# Fitting an antibody to a HicA toxin

A surface that mixes charged side chains, hydrophobic patches and exposed backbone poses a chemical problem: a binder must cover the oily parts without stranding the polar ones. Here that surface belongs to a bacterial addiction module toxin of the HicA family, and the binder is an antibody Fv. Nothing was made or assayed; all structures and outcomes are computed.

Target: MSKLPVVSGKETIKALQKIGYQTVRQKGSHVRLRDDTNPTHIPITVPLHKEIKHGLLRRIIKDSTLSVEQFVELL

Starting Fv: VH: EVQLLESGGGLVQPGGSLRLSCAASGFALSLGSTTWVRQAPGKGLEWVSSILWQGNNKYYADSVKGRFTISRDNSKNTLYLQMNSLRAEDTAVYYCAKPVPDDDDDKIRLLWGRGTLVTVSS VL: DIQMTQSPSSLSASVGDRVTITCRASQSIEERLNWYQQKPGKAPKLLIYAAYNLQSGVPSRFSGSGSGTDFTLTISSLQPEDFATYYCQQKMNGKGTFGQGTKLEIK

The predicted pose of the binder on its target:
Amino acid sequence: MSKLPVVSGKETIKALQKIGYQTVRQKGSHVRLRDDTNPTHIPITVPLHKEIKHGLLRRIIKDSTLSVEQFVELL
Amino acid sequence: EVQLLESGGGLVQPGGSLRLSCAASGFALSLGSTTWVRQAPGKGLEWVSSILWQGNNKYYADSVKGRFTISRDNSKNTLYLQMNSLRAEDTAVYYCAKPVPDDDDDKIRLLWGRGTLVTVSS
Amino acid sequence: DIQMTQSPSSLSASVGDRVTITCRASQSIEERLNWYQQKPGKAPKLLIYAAYNLQSGVPSRFSGSGSGTDFTLTISSLQPEDFATYYCQQKMNGKGTFGQGTKLEIK
Repeated sequence: MSKLPVVSGKETIKALQKIGYQTVRQKGSHVRLRDDTNPTHIPITVPLHKEIKHGLLRRIIKDSTLSVEQFVELL
Repeated sequence: EVQLLESGGGLVQPGGSLRLSCAASGFALSLGSTTWVRQAPGKGLEWVSSILWQGNNKYYADSVKGRFTISRDNSKNTLYLQMNSLRAEDTAVYYCAKPVPDDDDDKIRLLWGRGTLVTVSS
Repeated sequence: DIQMTQSPSSLSASVGDRVTITCRASQSIEERLNWYQQKPGKAPKLLIYAAYNLQSGVPSRFSGSGSGTDFTLTISSLQPEDFATYYCQQKMNGKGTFGQGTKLEIK
């Protein structure tokens, strides 16, 4: 199991955009992303924190259908 | 810079076959979905086929299902459309299209190739 | 399959006019709809994604609205460069079906 990286919300969004996610809404510090080109990609909300807590990051990676290793390669 | 370039179009008789290629540079086709869209002369846009980045999930328009096959060779960073049993109504400019990240903001831009013309005529 | 019907098929308008083009889906597509502009001999240009999100570099006179089955593209004050054909495209089911197009011509 690869160790989770320390990443910001902005870095996380940029990685998700590489696999097709787009920003569709922002409410305060929370950004909603959707990938309308891929039915297996569920919508994801990413907070614009300087550091995403590991529990949330694991969920984002899982919901985007990535492995931790794949996510790290997108950074 | 990022680029898509279609090739393989030409004149073919009804019942014939062609294989279109879409070569990508500046980004990996294996990331995200990639699509073929066609436009017959003087007509509207028609979605033809899409391939998802994960596995072999492939989608086809009813008008081409069973005759066309989309595929991707990640080692060559190239998308293909194998077109068999061609008909006059398949005559069109064929584009490949792919969402890519926009470097200047948090949005995706849709990258299109220049298109390749397929003419199916006796 | 999801059918996309655009209205009108063609439209004549003058510079400065407010123009509205509609698109109807045969079943709910939520907000999964794109709008494109295409000029003769050119590849299409994405204007609006996810029903109402303006793409980078697209003038603010363009706006999109709607959800479910009924969607609208509005140009608030038509400019000479806006004469083109406009397409909607649904993005719900992995099949990116287009509407038949709306040709916007100078009056």

H: and L: mark the heavy and light chains, numbered sequentially; unprefixed residues are the target's. Each step modifies the incumbent, the best design so far, and is discarded unless it takes over.

## CDR-H2 and the light-chain face

What does H:L52Y + H:W53D + H:Y59R + L:R32H do? It scores far below the start. The model cannot place this variant reliably, so its contacts are unknown. Originally H:L52 rests against N38 and P39, while H:W53 covers L66 and hydrogen-bonds to H41. A small, charged aspartate is probably a poor substitute for that ring.

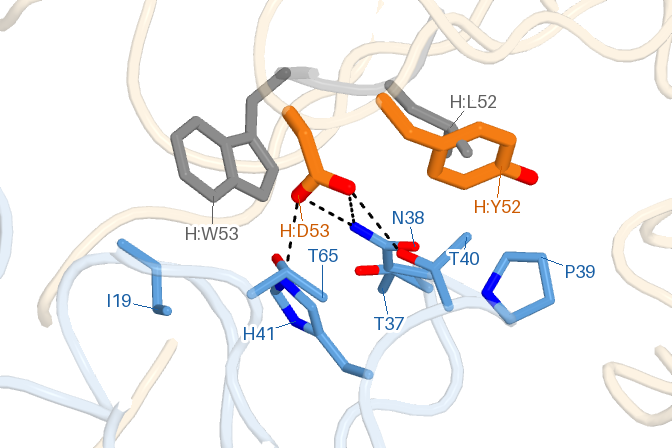
H:W53D and H:L52Y near target N38, P39 and H41, with old side chains gray, new ones orange and target residues blue. In every panel, a dashed line is a polar contact in that particular model; the description keeps to bonds found in a majority of the models.

How does H:Y59T + L:Y49I fare? Predicted binding is much weaker, with no dependable pose. H:Y59 only grazes P39, but the framework residue L:Y49 lies against Q22 and hydrogen-bonds to the T23 backbone. Losing its flat, polar-tipped side chain is the likelier cause.

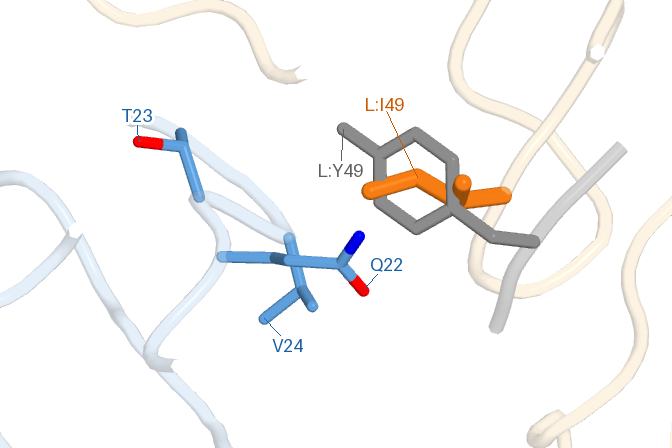
L:Y49I beside target Q22, T23 and V24.

And H:L31Q + H:D106S + L:Y52Q + L:K91R? The set is expected to hurt greatly, and placement is again uncertain. It puts a polar amide where H:L31 meets hydrophobic L74, removes the tyrosine bonded to R25, and alters the lysine beside D36. Blame cannot be divided.

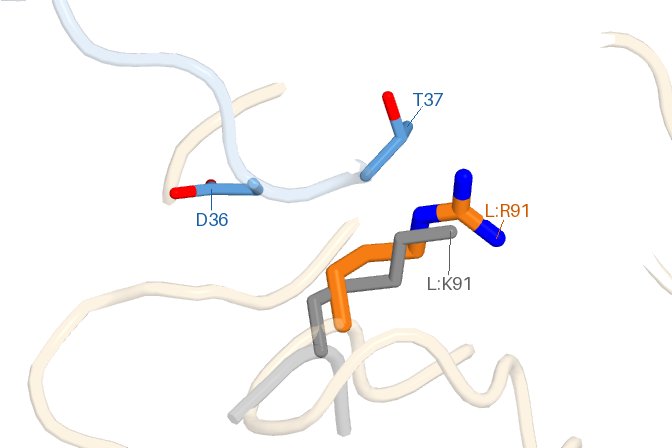
L:K91R beside target D36 and T37.

What follows from H:L52I + L:E31G? The variant is far inferior by the score and has no trustworthy pose. Glycine cannot keep L:E31's salt bridge to R25, and it loosens the backbone. Isoleucine's earlier branching may also fit less well against N38 and P39.

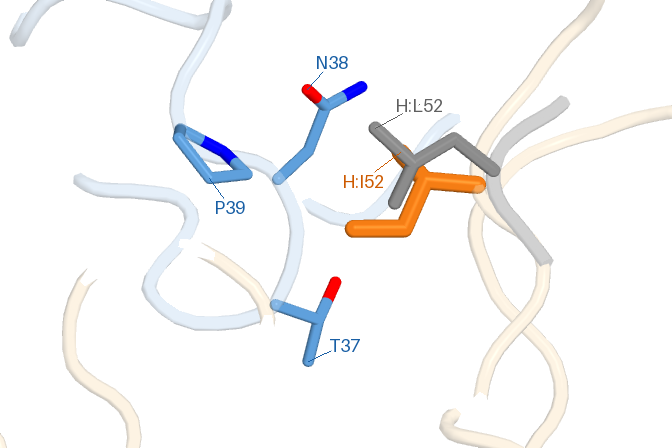
H:L52I near target T37, N38 and P39, overlaid on the earlier pose.

## Around the Q22–V24 strand

Where does L:A50L + L:K91N land? Far below the incumbent, without a settled binding geometry. L:A50 already touches V24, so leucine may crowd it. In CDR-L3, asparagine shortens the side chain lying along D36 and removes its charge.

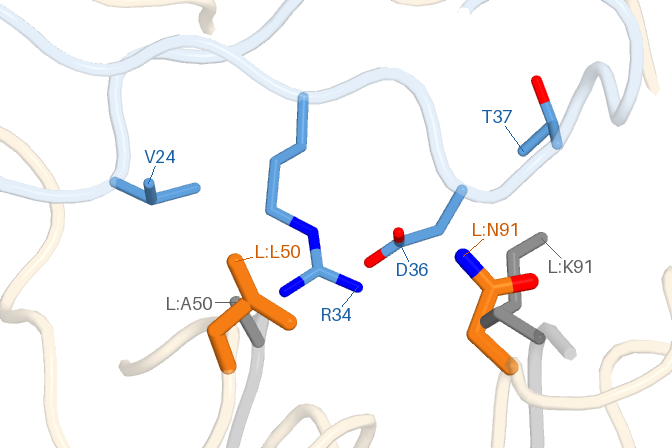
L:A50L and L:K91N with target V24, R34 and D36.

What happens with L:Y49G + L:Y52F? Predicted binding weakens sharply, and the pose is unresolved. Both swaps delete a tyrosine hydroxyl where the incumbent makes a hydrogen bond, to the T23 backbone and R25 respectively. Glycine also removes the ring covering Q22.

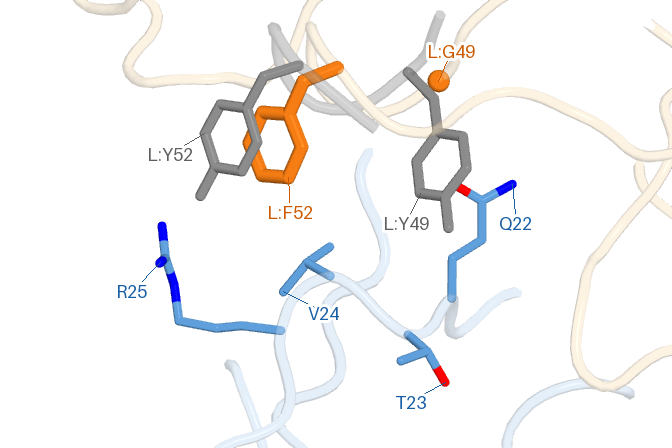
L:Y49G and L:Y52F along target Q22 to R25.

How about H:G32L + L:R32H + L:Y49W + L:Q55N? This is expected to hurt badly; no reliable complex emerges. Histidine, shorter and mostly neutral, is unlikely to preserve L:R32's salt bridge to D36. Tryptophan adds bulk beside Q22, as leucine does where H:G32 skims K18 and I19.

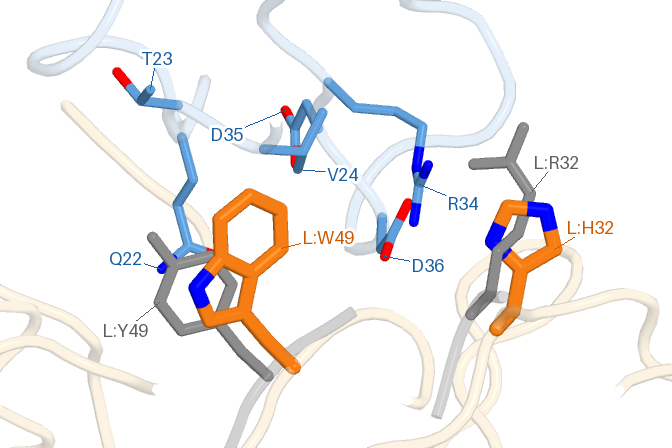
L:Y49W and L:R32H near target Q22, T23 and D36, overlaid on the earlier pose.

Does H:L31F + H:W53Q + H:P101Q + L:R32H help or hurt? It scores far below the incumbent, with its position uncertain. Besides replacing the arginine paired with D36, it removes the tryptophan over L66 and the proline against Q17 and K18. Flexible glutamines may not match those rigid surfaces.

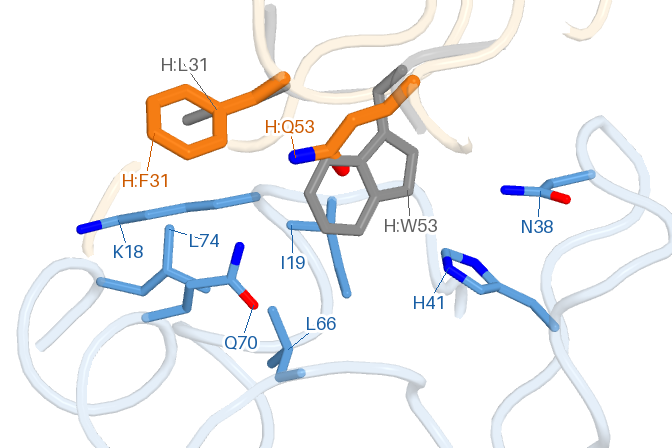
H:W53Q and H:L31F near target H41, L66 and L74, overlaid on the earlier pose.

## CDR-H3 and the neighboring loops

What comes of H:D106I + L:E31D? Predicted binding is stronger, and this becomes the incumbent. H:I106 keeps the bonds to Q17 and T23, which use its backbone and so need no acidic side chain. The shorter L:D31 forms its salt bridge with R34 instead of R25, and L:Y52 also releases R25. Shedding a charge or changing partners could each explain the gain.

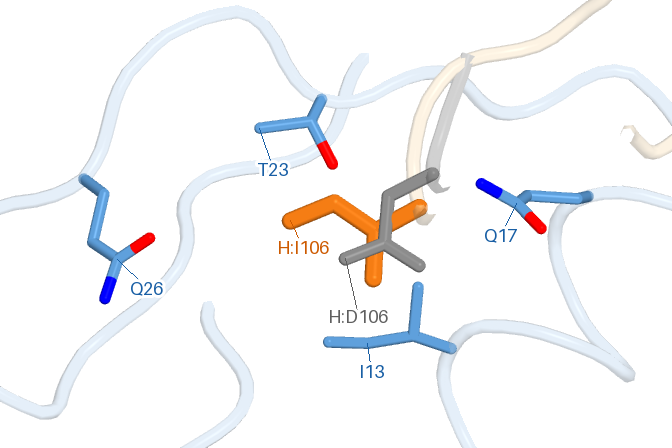
H:D106I among target I13, Q17 and T23.

How does H:L52F + H:D103E + H:I106V + L:Y49R compare? It is inferior by the score. H:E103 loses the aspartate's salt bridge to K14, H:F52 keeps N38 but loses T37, and H:P101 leaves Q17 and K18. H:V106 retains its backbone bonds, and L:R49 still bonds to T23 but no longer nestles against it. The cost may be cumulative.

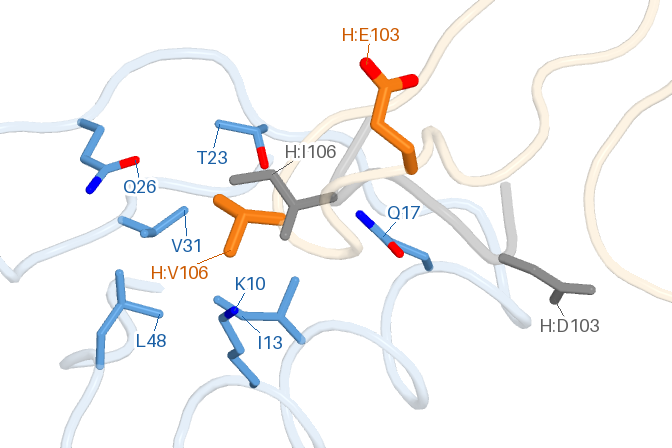
H:I106V and H:D103E with target K10, I13, Q17 and T23.

What is the effect of H:S33R + H:N57Y? The pair is expected to hurt. In CDR-H1, the small serine hydrogen-bonds to T37, whereas arginine merely leans on it. H:Y57, like the asparagine before it, finds no lasting partner, which points toward the lost bond.

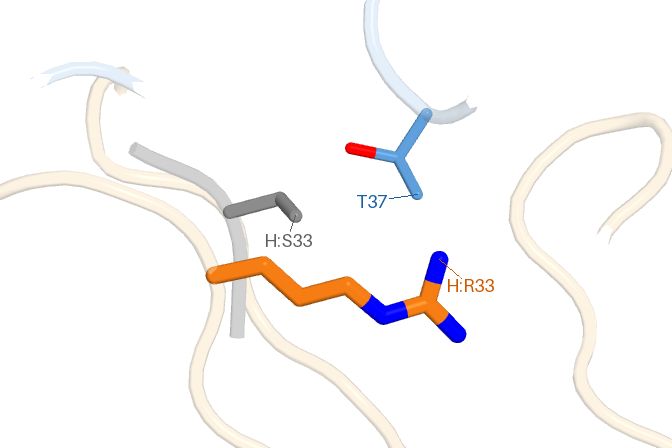
H:S33R beside target T37.

And H:Y59R + H:I108L + L:K91L + L:M92I? It scores above the incumbent and replaces it. H:L108 adds G20 to the Q17 and Q22 contacts, and L:L91 settles against D36, which the lysine had come to touch only lightly. H:R59 and L:I92 remain peripheral. Closer fit plausibly helps, though no swap is isolated.

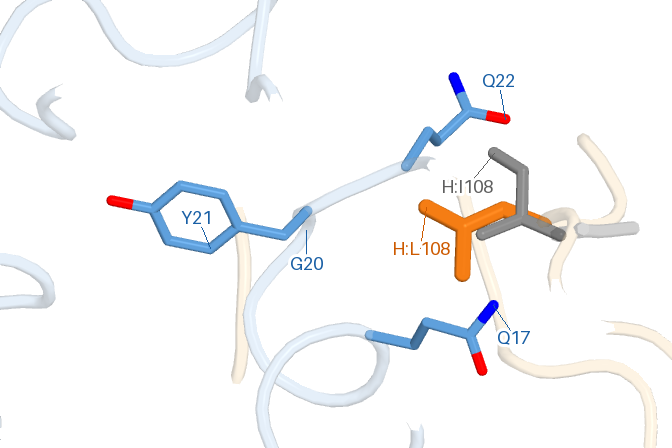
H:I108L against target Q17, G20, Y21 and Q22.

## Across both chains

What does L:R32H + L:A50G + L:N53Q + L:G94H bring? Much weaker predicted binding, and no credible pose. The arginine paired with D36 goes again, both L:A50 and L:N53 change against V24, and histidine adds bulk near T37 and P39. Any of these could contribute.

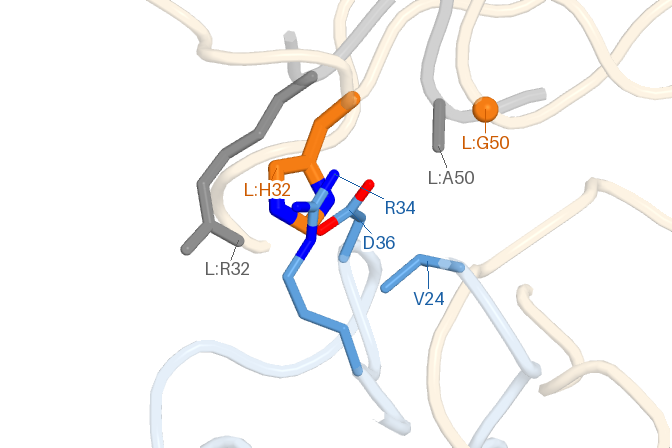
L:R32H and L:A50G near target V24, R34 and D36, overlaid on the earlier pose.

How does H:P101L + H:I106Y score? Below the incumbent. Both new side chains reach K14, but H:Y106 gives up the T23 contact and the backbone bond to Q17. The large ring, or the loss of proline's rigidity, may reposition CDR-H3.

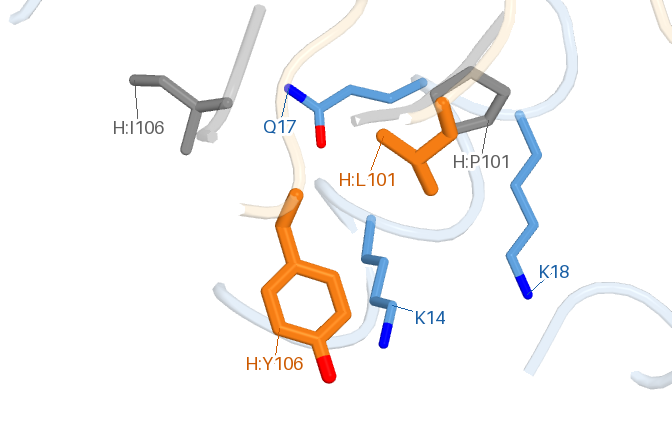
H:I106Y and H:P101L near target K14, Q17 and K18, with the old binder overlaid on the new pose.

What about H:L108I + L:N53D? It is far inferior by the score. Restoring isoleucine forfeits G20, and H:I106 trades T23 for V31. Yet L:D53 gains a salt bridge to R25, so the contacts do not explain a drop this large.

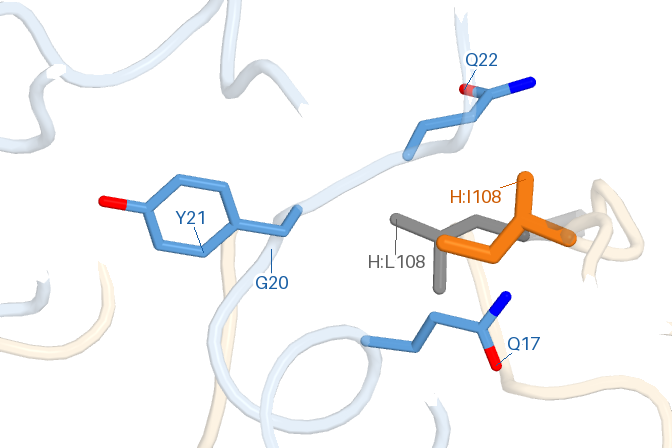
H:L108I beside target Q17, G20 and Q22.

Where does H:L31Y + H:I106H leave the design? It is superior by the score and becomes the incumbent. H:Y31 keeps L74, exchanges K18 for I19, and hydrogen-bonds to E73. H:H106 fits against I13, T23 and L48, its backbone now pairing with T23's rather than bonding to Q17. Both rings seem suited to surfaces that mix oily and polar groups.

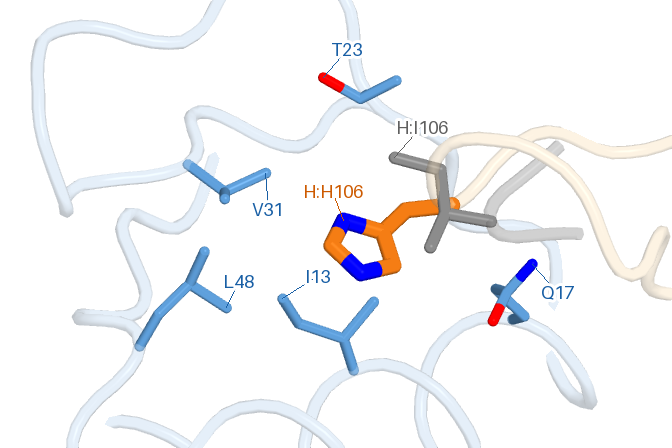
H:I106H among target I13, T23 and L48.

## What the target wants

That design is the overall best, carrying H:L31Y + H:Y59R + H:D106H + H:I108L + L:E31D + L:K91L + L:M92I. Its predicted binding is much stronger than the start's, with moderate confidence in the interface.

Final Fv: VH: EVQLLESGGGLVQPGGSLRLSCAASGFALSYGSTTWVRQAPGKGLEWVSSILWQGNNKRYADSVKGRFTISRDNSKNTLYLQMNSLRAEDTAVYYCAKPVPDDDDHKLRLLWGRGTLVTVSS VL: DIQMTQSPSSLSASVGDRVTITCRASQSIEDRLNWYQQKPGKAPKLLIYAAYNLQSGVPSRFSGSGSGTDFTLTISSLQPEDFATYYCQQLINGKGTFGQGTKLEIK

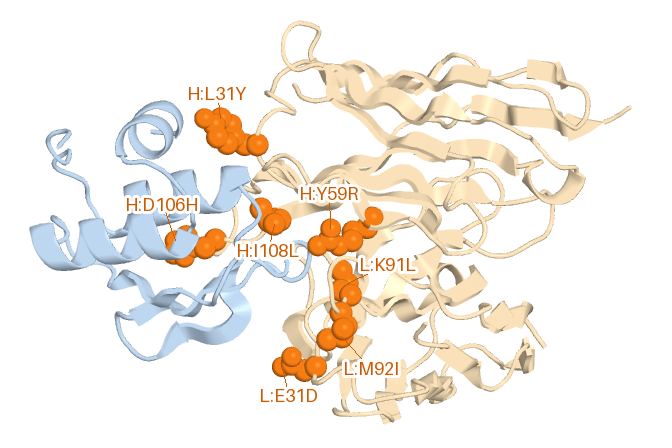
The final complex, with the target pale blue, the binder pale orange and changed side chains as orange spheres.

The predictions favor aromatic, hydrogen-bonding side chains over the I19, L66 and L74 patch: H:Y31 reaching E73 and H:W53 reaching H41. Nearby, polar H:S33 and H:Q54 engage T37 and T65. Along Q17 to T23, they favor CDR-H3 backbone bonds supported by rigid H:P101, compact aromatic H:H106 and aliphatic H:L108, with L:Y49 alongside. At R34 and D36, they favor the complementary charges of L:D31 and L:R32, flanked by L:L91.

They argue against replacing H:W53, L:R32 or L:Y49, resizing L:A50, or putting arginine at H:33 or tyrosine at H:106. Each of these swaps came with others, so treat them as cautions. A new salt bridge alone does not ensure stronger predicted binding.